# Designing a nanobody against an RND transporter

The starting design is a 125-residue nanobody modelled against an RND transporter from Herbaspirillum aquaticum, possibly just one domain of it. All structures and binding outcomes here come from computation, not measurement.

Target sequence: MTDGSTLVAAPQTLVANEHGGDMVQGEVLEVDRDFAKVIIKHHALVGLGMPAMTMAFSVPDTAVLDSLQAGAHIKFLAQIAPHGLAIAKIELVRD

Starting nanobody: QVQLVETGGGLVQAGGSLRLSCAASGRINSRFIMAWFRQAPGTEREFVALINVNGGTNYADSVKGRFVISRDNDKNMAYLQMNSLKSEDTAIYYCGAIYPFFGPAAISSDFYDYWGQGTQVTVSS

Folding the sequences together gives this model.
């Protein structure tokens, strides 16, 4: 798999922490607690111009990070932060 | 908690060589993709080369065959060997680190987790 060269995710203004924001569904594939990263197979991030894909996201809140495990289904709000993509809001989802 | 520091920049004649080094602090050894980007005045930061956690490499077309990226995980270092330098290679070179994932993000500077402060490379004609 190659990381293509022409897709540029345009930053979008996201309303972080607002109720009823653009939460996106995903499945947690892996949690790296050493670097506070969560690998998520997610539906399209329309506000960031990204298709459905698998990406790593930063989760700086350790309580949130500790609540996640591989196989979890979630809804989450992503944002561009100074150190890459971060999760601004997250909810566990039960099917 | 991760800092990246570039060294090895300087002035060199066209056709010459330089080796850039990126020293990382923290526990990023074999866990991150390491990359070099560059930025000339009046331009956007441009992808140069990356080395994946498994040792696979990718290069911008403009540097293929002339630049070699490598890493030493024991020393927490990444290197960029630059050969056959041209005036067009003049830029500030930045070391970057990104946590591995699939998709196009590794060649886009927007998603990198950590950056160094940069080192100037000047190639005189």
């Amino acid at each position: 798999m190659t990381d293509g060269s022409t897709l540029v995710a345009a930053p979008q203004t996201l309303v972080a922490n607002e109720h009823g924001g653009d939460m996106v569904q995903g499945e947690v594939l892996e949690v790296d607690r050493d670097f506070a990263k969560v690998i998520i197979k997610h539906h399209a991030l329309v506000g960031l111009g990204m298709p459905a894909m698998t990406m790593a996201f930063s989760v700086p809140d350790t309580a949130v990070l500790d609540s996640l495990q591989a196989g979890a289904h979630i809804k989450f709000l992503a944002q561009i932060a100074p150190h890459g993509l971060a999760i601004a809001k997250i909810e566990l989802v039960r099917d | 908690q991760v800092q990246l520091v570039e060294t090895g920049g300087g002035l060199v004649q066209a056709g010459g060589s330089l080796r850039l080094s990126c020293a990382a602090s923290g526990r990023i050894n074999s866990r991150f993709i390491m990359a070099w980007f560059r930025q000339a005045p009046g331009t956007e930061r441009e992808f140069v080369a990356l080395i994946n956690v498994n040792g696979g490499t990718n290069y911008a077309d403009s540097v293929k065959g002339r630049f070699v990226i490598s890493r030493d995980n024991d020393k927490n270092m990444a290197y960029l060997q630059m050969n056959s330098l041209k005036s067009e290679d003049t830029a500030i070179y930045y070391c970057g680190a990104i946590y591995p994932f699939f998709g196009p993000a590794a060649i886009s500077s927007d998603f990198y987790d950590y950056w160094g402060q940069g080192t100037q490379v000047t190639v005189s004609s």

Numbering is sequential along each chain. In the binder's CDR1 loop, I28, R31 and F32 gather around target F35, and R31 forms salt bridges with target D32 and D34.

CDR3 lies across the target's strands. Binder Y99 hydrogen-bonds to target D32 and rests against K37, I39 and A56. Binder F101 meets target M55, and binder F111 meets M50 and L85. Binder D113 pairs with target K37 and makes a backbone hydrogen bond to H83.

## Candidate 1

Problem: What does F102N do in CDR3?

Solution: It scores level with the start, which remains the running best. The phenylalanine only grazes target M53, T54 and M55, and asparagine still grazes M53 and T54. The ring apparently contributes little in this pose.

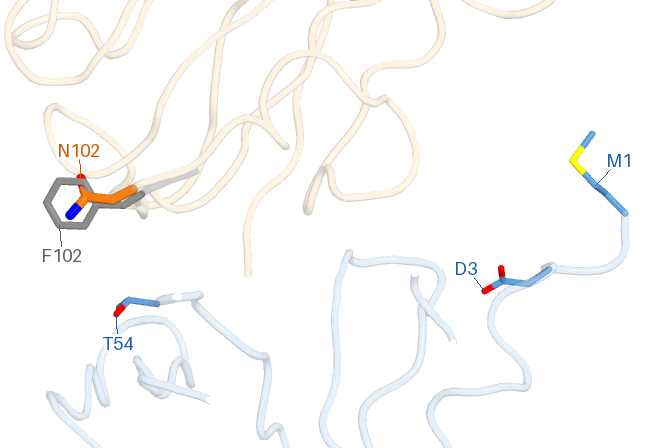
F102N near target T54, with the old side chain gray, the new one orange and target residues blue. Throughout, dashed lines are the polar contacts of just the one model drawn; the text counts only contacts that most of the models share.

## Candidate 2

Problem: How does F101Q+F111G+D113W fare in CDR3?

Solution: It scores far below the start and is dropped. No reliable pose emerges. The edits remove the rings facing target M50, M55 and L85 and the charge paired with K37, so no single edit can be blamed.

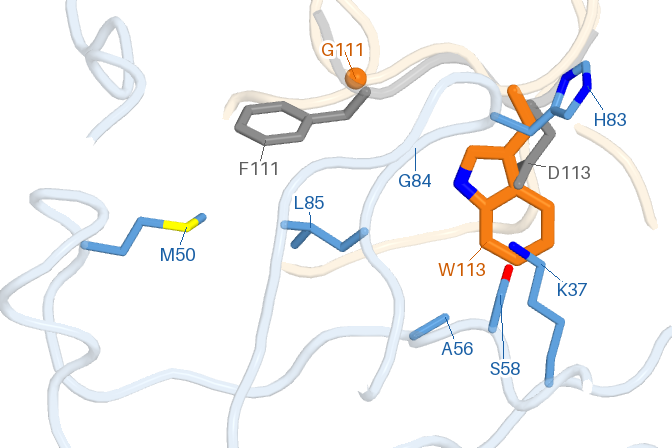
F111G+D113W overlaid on the earlier pose, near target K37, M50, H83 and L85.

## Candidate 3

Problem: What follows from F111L alone?

Solution: It is expected to reduce affinity, so the start stands. The binder's placement becomes uncertain. Leucine is also hydrophobic, but may lack the breadth that lets phenylalanine span target M50 and L85.

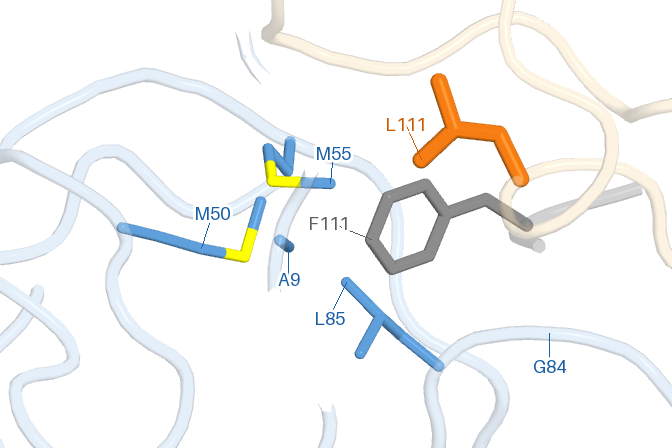
F111L overlaid on the earlier pose, near target M50 and L85.

## Candidate 4

Problem: What is the effect of A105Y in CDR3?

Solution: It is expected to enhance affinity greatly and becomes the running best. Alanine only brushes target M55, whereas tyrosine lies against M50 and M53, whose flexible, sulfur-bearing side chains suit aromatic rings. The pose shifts, bringing binder F101 onto target I39 and binder F102 onto M55 and L85. The gain probably reflects both the ring and this reseating.

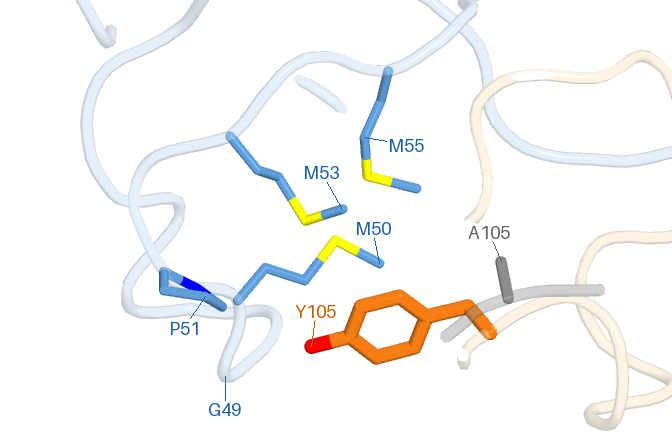
A105Y beside target M50, P51, M53 and M55.

## Candidate 5

Problem: With Y105 in place, how does F111L fare?

Solution: It scores far below the running best and is discarded. Binder F111 now reaches target I80 as well as M50 and L85, and with leucine no dependable pose is found. Losses in both backgrounds suggest that this patch needs more than hydrophobicity.

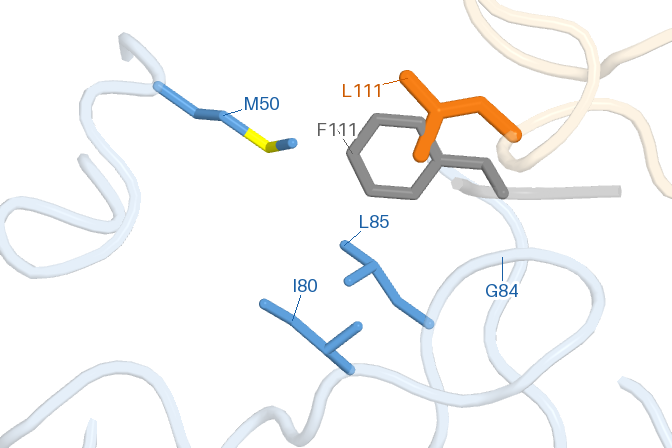
F111L among target M50, I80 and L85.

## Candidate 6

Problem: What does F101L+F102N+D110N do in CDR3?

Solution: The combination is computed to be favorable and, with Y105 retained, becomes the running best. Binder L101 keeps the phenylalanine's contacts with target I39, T54, M55 and A56. Binder N102 gives up target L85 but keeps M55, and now touches A56 and hydrogen-bonds to its backbone.

Binder N110 settles against target I80, which aspartate only skims, while binder Y105 and F111 both gain target M55. The new hydrogen bond and the loss of a charge beside nonpolar I80 may each help, but their effects cannot be separated.

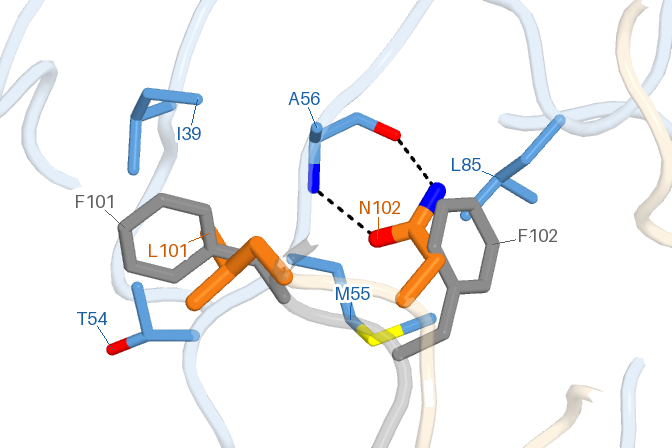
F101L+F102N beside target I39, T54, M55 and A56.

## Candidate 7

Problem: What comes of R31T in CDR1?

Solution: It scores about the same as the running best and is not kept. Binder R31 has by now lost its starting salt bridges, and threonine preserves its contact with target F35, so the charge seems dispensable. Binder L50 and I107 pick up target L7, and binder N110 picks up L14, without evident benefit.

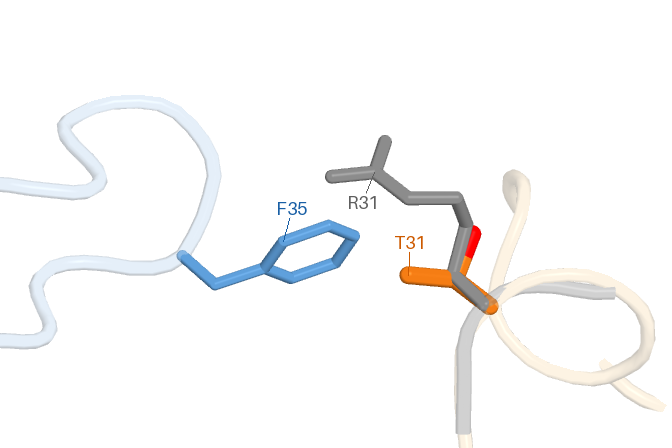
R31T beside target F35, with the old binder overlaid on the new pose.

## Candidate 8

Problem: How does N102D compare?

Solution: It is expected to hurt badly, so N102 stays. The hydrogen bond to the backbone of target A56 disappears, and aspartate only grazes M53, T54 and M55. As the pose shifts, binder I28 leaves target F35 and binder L101 leaves I39 and T54. Aspartate lacks asparagine's donor group and puts a charge near nonpolar surface, either of which could explain the loss.

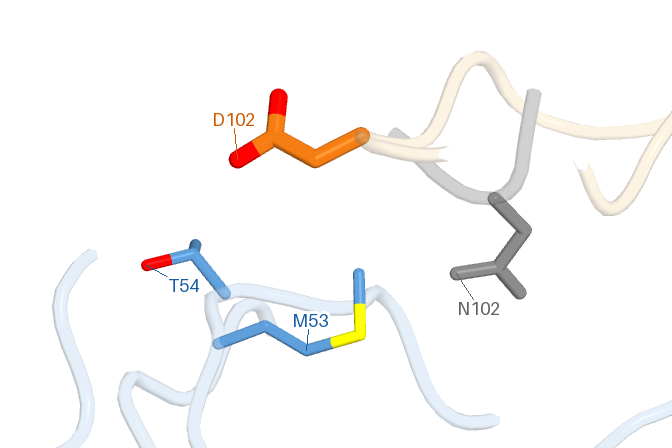
N102D near target M53 and T54, with the old binder overlaid on the new pose.

## Candidate 9

Problem: What happens with L101I+N102G+Y112W in CDR3?

Solution: The set is computed to be strongly unfavorable and is rejected. Its pose is unresolved. Glycine removes the side chain bonded to target A56, isoleucine reshapes the contact with I39 and M55, and tryptophan enlarges a residue whose backbone bonds to G84. Any could contribute.

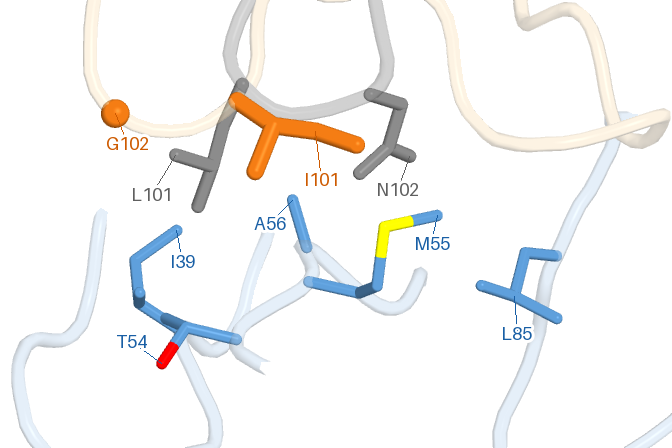
L101I+N102G overlaid on the earlier pose, near target I39, M55 and A56.

## Candidate 10

Problem: How does N110D+F111W+D113T perform?

Solution: It scores far below the running best, which stands. No trustworthy pose results. Charge returns beside target I80, a bulkier ring must fit among M50, M55, I80 and L85, and K37 loses its acidic partner. The individual costs are unknown.

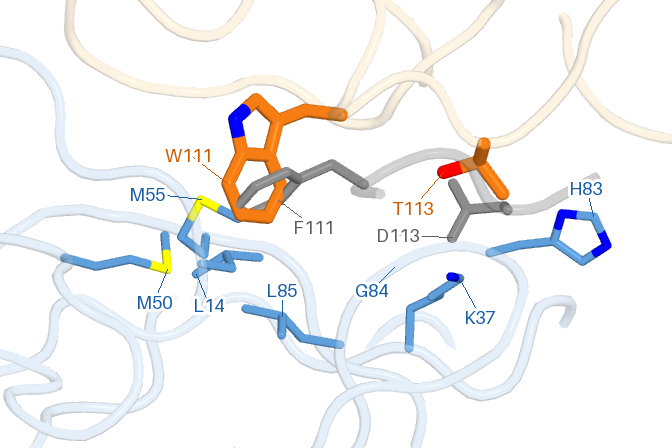
F111W+D113T near target K37, M50, M55 and L85.

## Candidate 11

Problem: What does I28H do in CDR1?

Solution: It is expected to reduce affinity sharply and is not kept. Isoleucine sits against target F35, while the more polar histidine hardly reaches it. The pose shifts and binder R31 also loses F35, suggesting that I28 helps seat CDR1 on this ring.

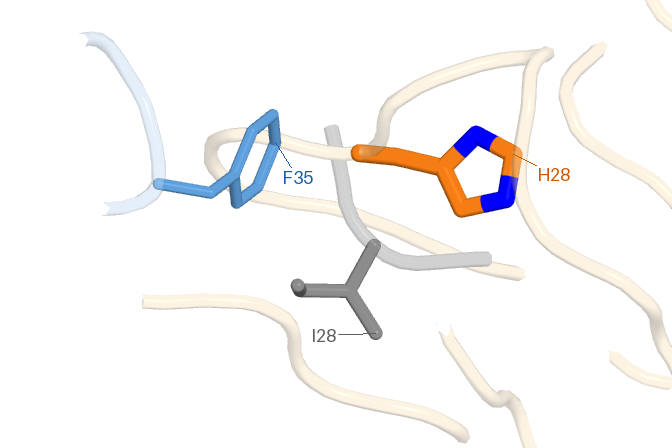
I28H beside target F35.

## Candidate 12

Problem: What is the outcome of L101K+Y112V+D113S?

Solution: It is computed to be highly unfavorable and is set aside. In a shifted pose, binder K101 loses target T54, keeps I39, M55 and A56, and adds a backbone bond with A56. Binder V112 makes a backbone bond to target H83 instead of G84. Binder S113 only brushes H83 and loses the K37 salt bridge. The new bonds apparently cannot offset the other changes.

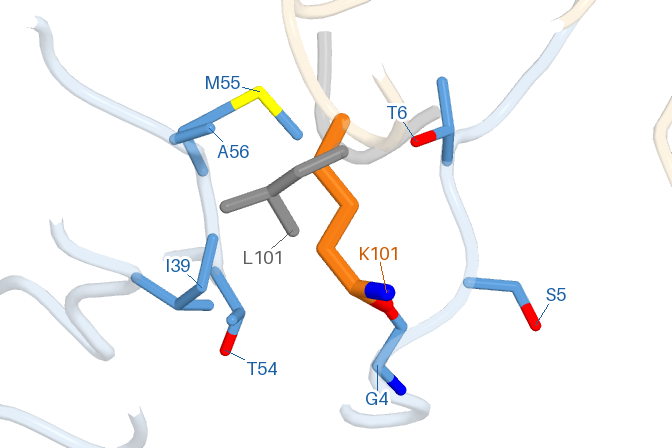
L101K near target I39, M55 and A56, with the old binder overlaid on the new pose.

## Candidate 13

Problem: How does R31W fare in CDR1?

Solution: It scores far below the running best, so R31 stays. The binder has no reliable placement. Since arginine and threonine both fit against target F35, tryptophan's rigid bulk may be the obstacle.

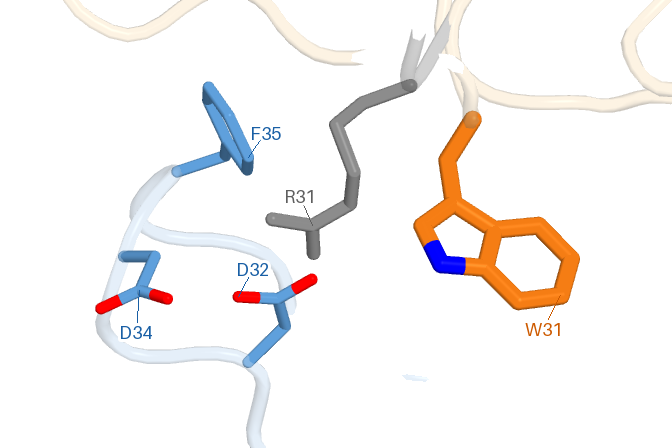
R31W overlaid on the earlier pose, near target D32, D34 and F35.

## Candidate 14

Problem: What follows from L101V+Y112L+D113S?

Solution: The trio is expected to hurt considerably and is dropped. The pose is uncertain. Valine has less reach toward target I39 and M55, the ring at binder position 112 is gone, and serine cannot form a salt bridge with target K37. The cause may be shared.

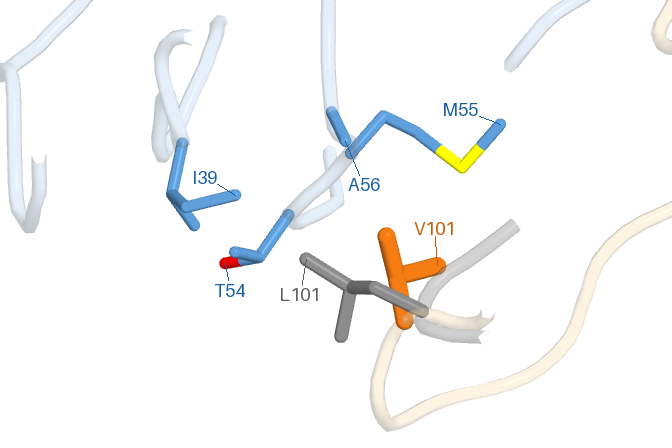
L101V overlaid on the earlier pose, near target I39, T54, M55 and A56.

## Candidate 15

Problem: What is the effect of F111K?

Solution: A large drop in affinity is expected, so F111 stays. The pose shifts, and lysine keeps target L85 but loses M50, M55 and I80. A narrow, charged side chain seems a poor match for this broad nonpolar patch.

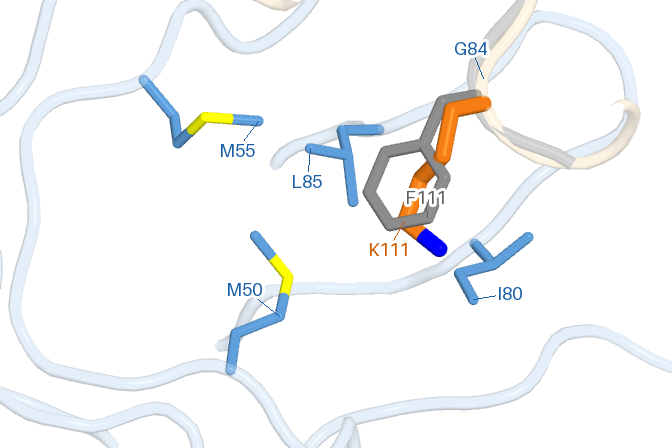
F111K among target M50, M55, I80 and L85.

## Candidate 16

Problem: What does Y99E do in CDR3?

Solution: It is computed to be very unfavorable and is discarded. No convincing pose is found. Tyrosine hydrogen-bonds to target D32 while covering K37, I39 and A56. Glutamate could pair with K37, but it lacks the ring and probably repels D32.

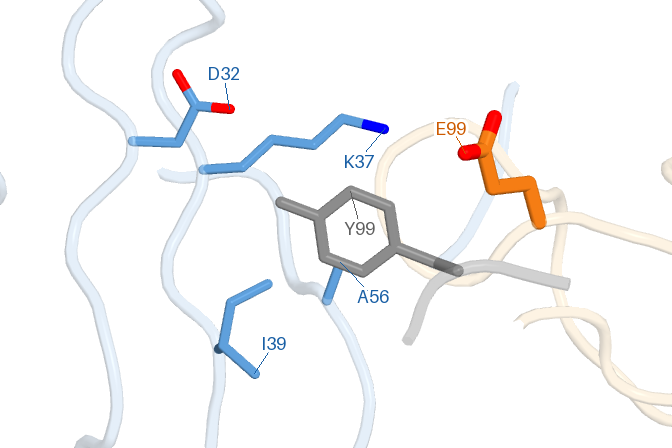
Y99E near target D32, K37, I39 and A56.

## Candidate 17

Problem: How does Y112W fare alone?

Solution: It scores far below the running best and is not adopted. The backbone hydrogen bond with target G84 fades to a marginal contact. The pose shifts, pulling binder L101 off target T54 and binder N102 off A56. Backbone bonding does not explain the preference for tyrosine, though the larger ring may reshape CDR3.

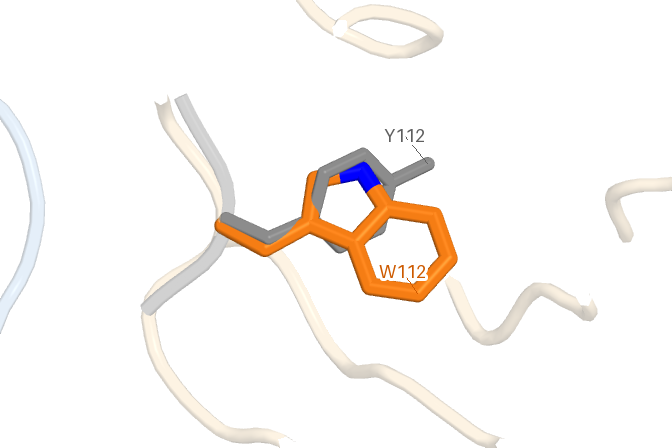
Y112W, with the old binder overlaid on the new pose and no target residue close enough to draw.

## The final design

Candidate 6 is the overall best, carrying F101L+F102N+A105Y+D110N. It scores far above the start and has a confidently predicted interface, in which binder R27 also forms a salt bridge with target D34.

Final nanobody: QVQLVETGGGLVQAGGSLRLSCAASGRINSRFIMAWFRQAPGTEREFVALINVNGGTNYADSVKGRFVISRDNDKNMAYLQMNSLKSEDTAIYYCGAIYPLNGPYAISSNFYDYWGQGTQVTVSS

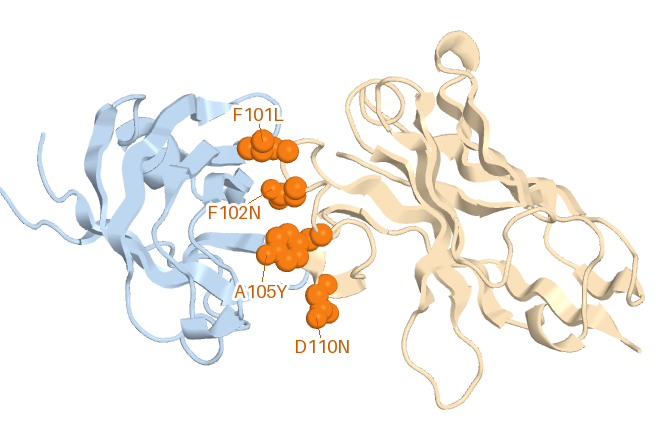
The final complex, with the target pale blue, the binder pale orange and side chains that differ from the start as orange spheres.

## What this target wants

The predictions favor aromatic cover for the target's methionine-rich patch: binder Y105 on M50, M53 and M55, and binder F111 on M50, M55, I80 and L85. Leucine and lysine are poor substitutes at 111.

Along the strands, they favor binder Y99 bonding to target D32 and a neutral donor, N102, bonding to the backbone of A56. Acids at either position are best avoided. Binder Y112, backbone-bonded to target G84, is preferred to tryptophan. A nonpolar L101, a neutral N110 and an acidic D113 facing target K37 fit the best model, though none is tested alone.

Around target F35, the predictions favor nonpolar isoleucine over histidine at binder position 28, and arginine or threonine over bulky tryptophan at 31.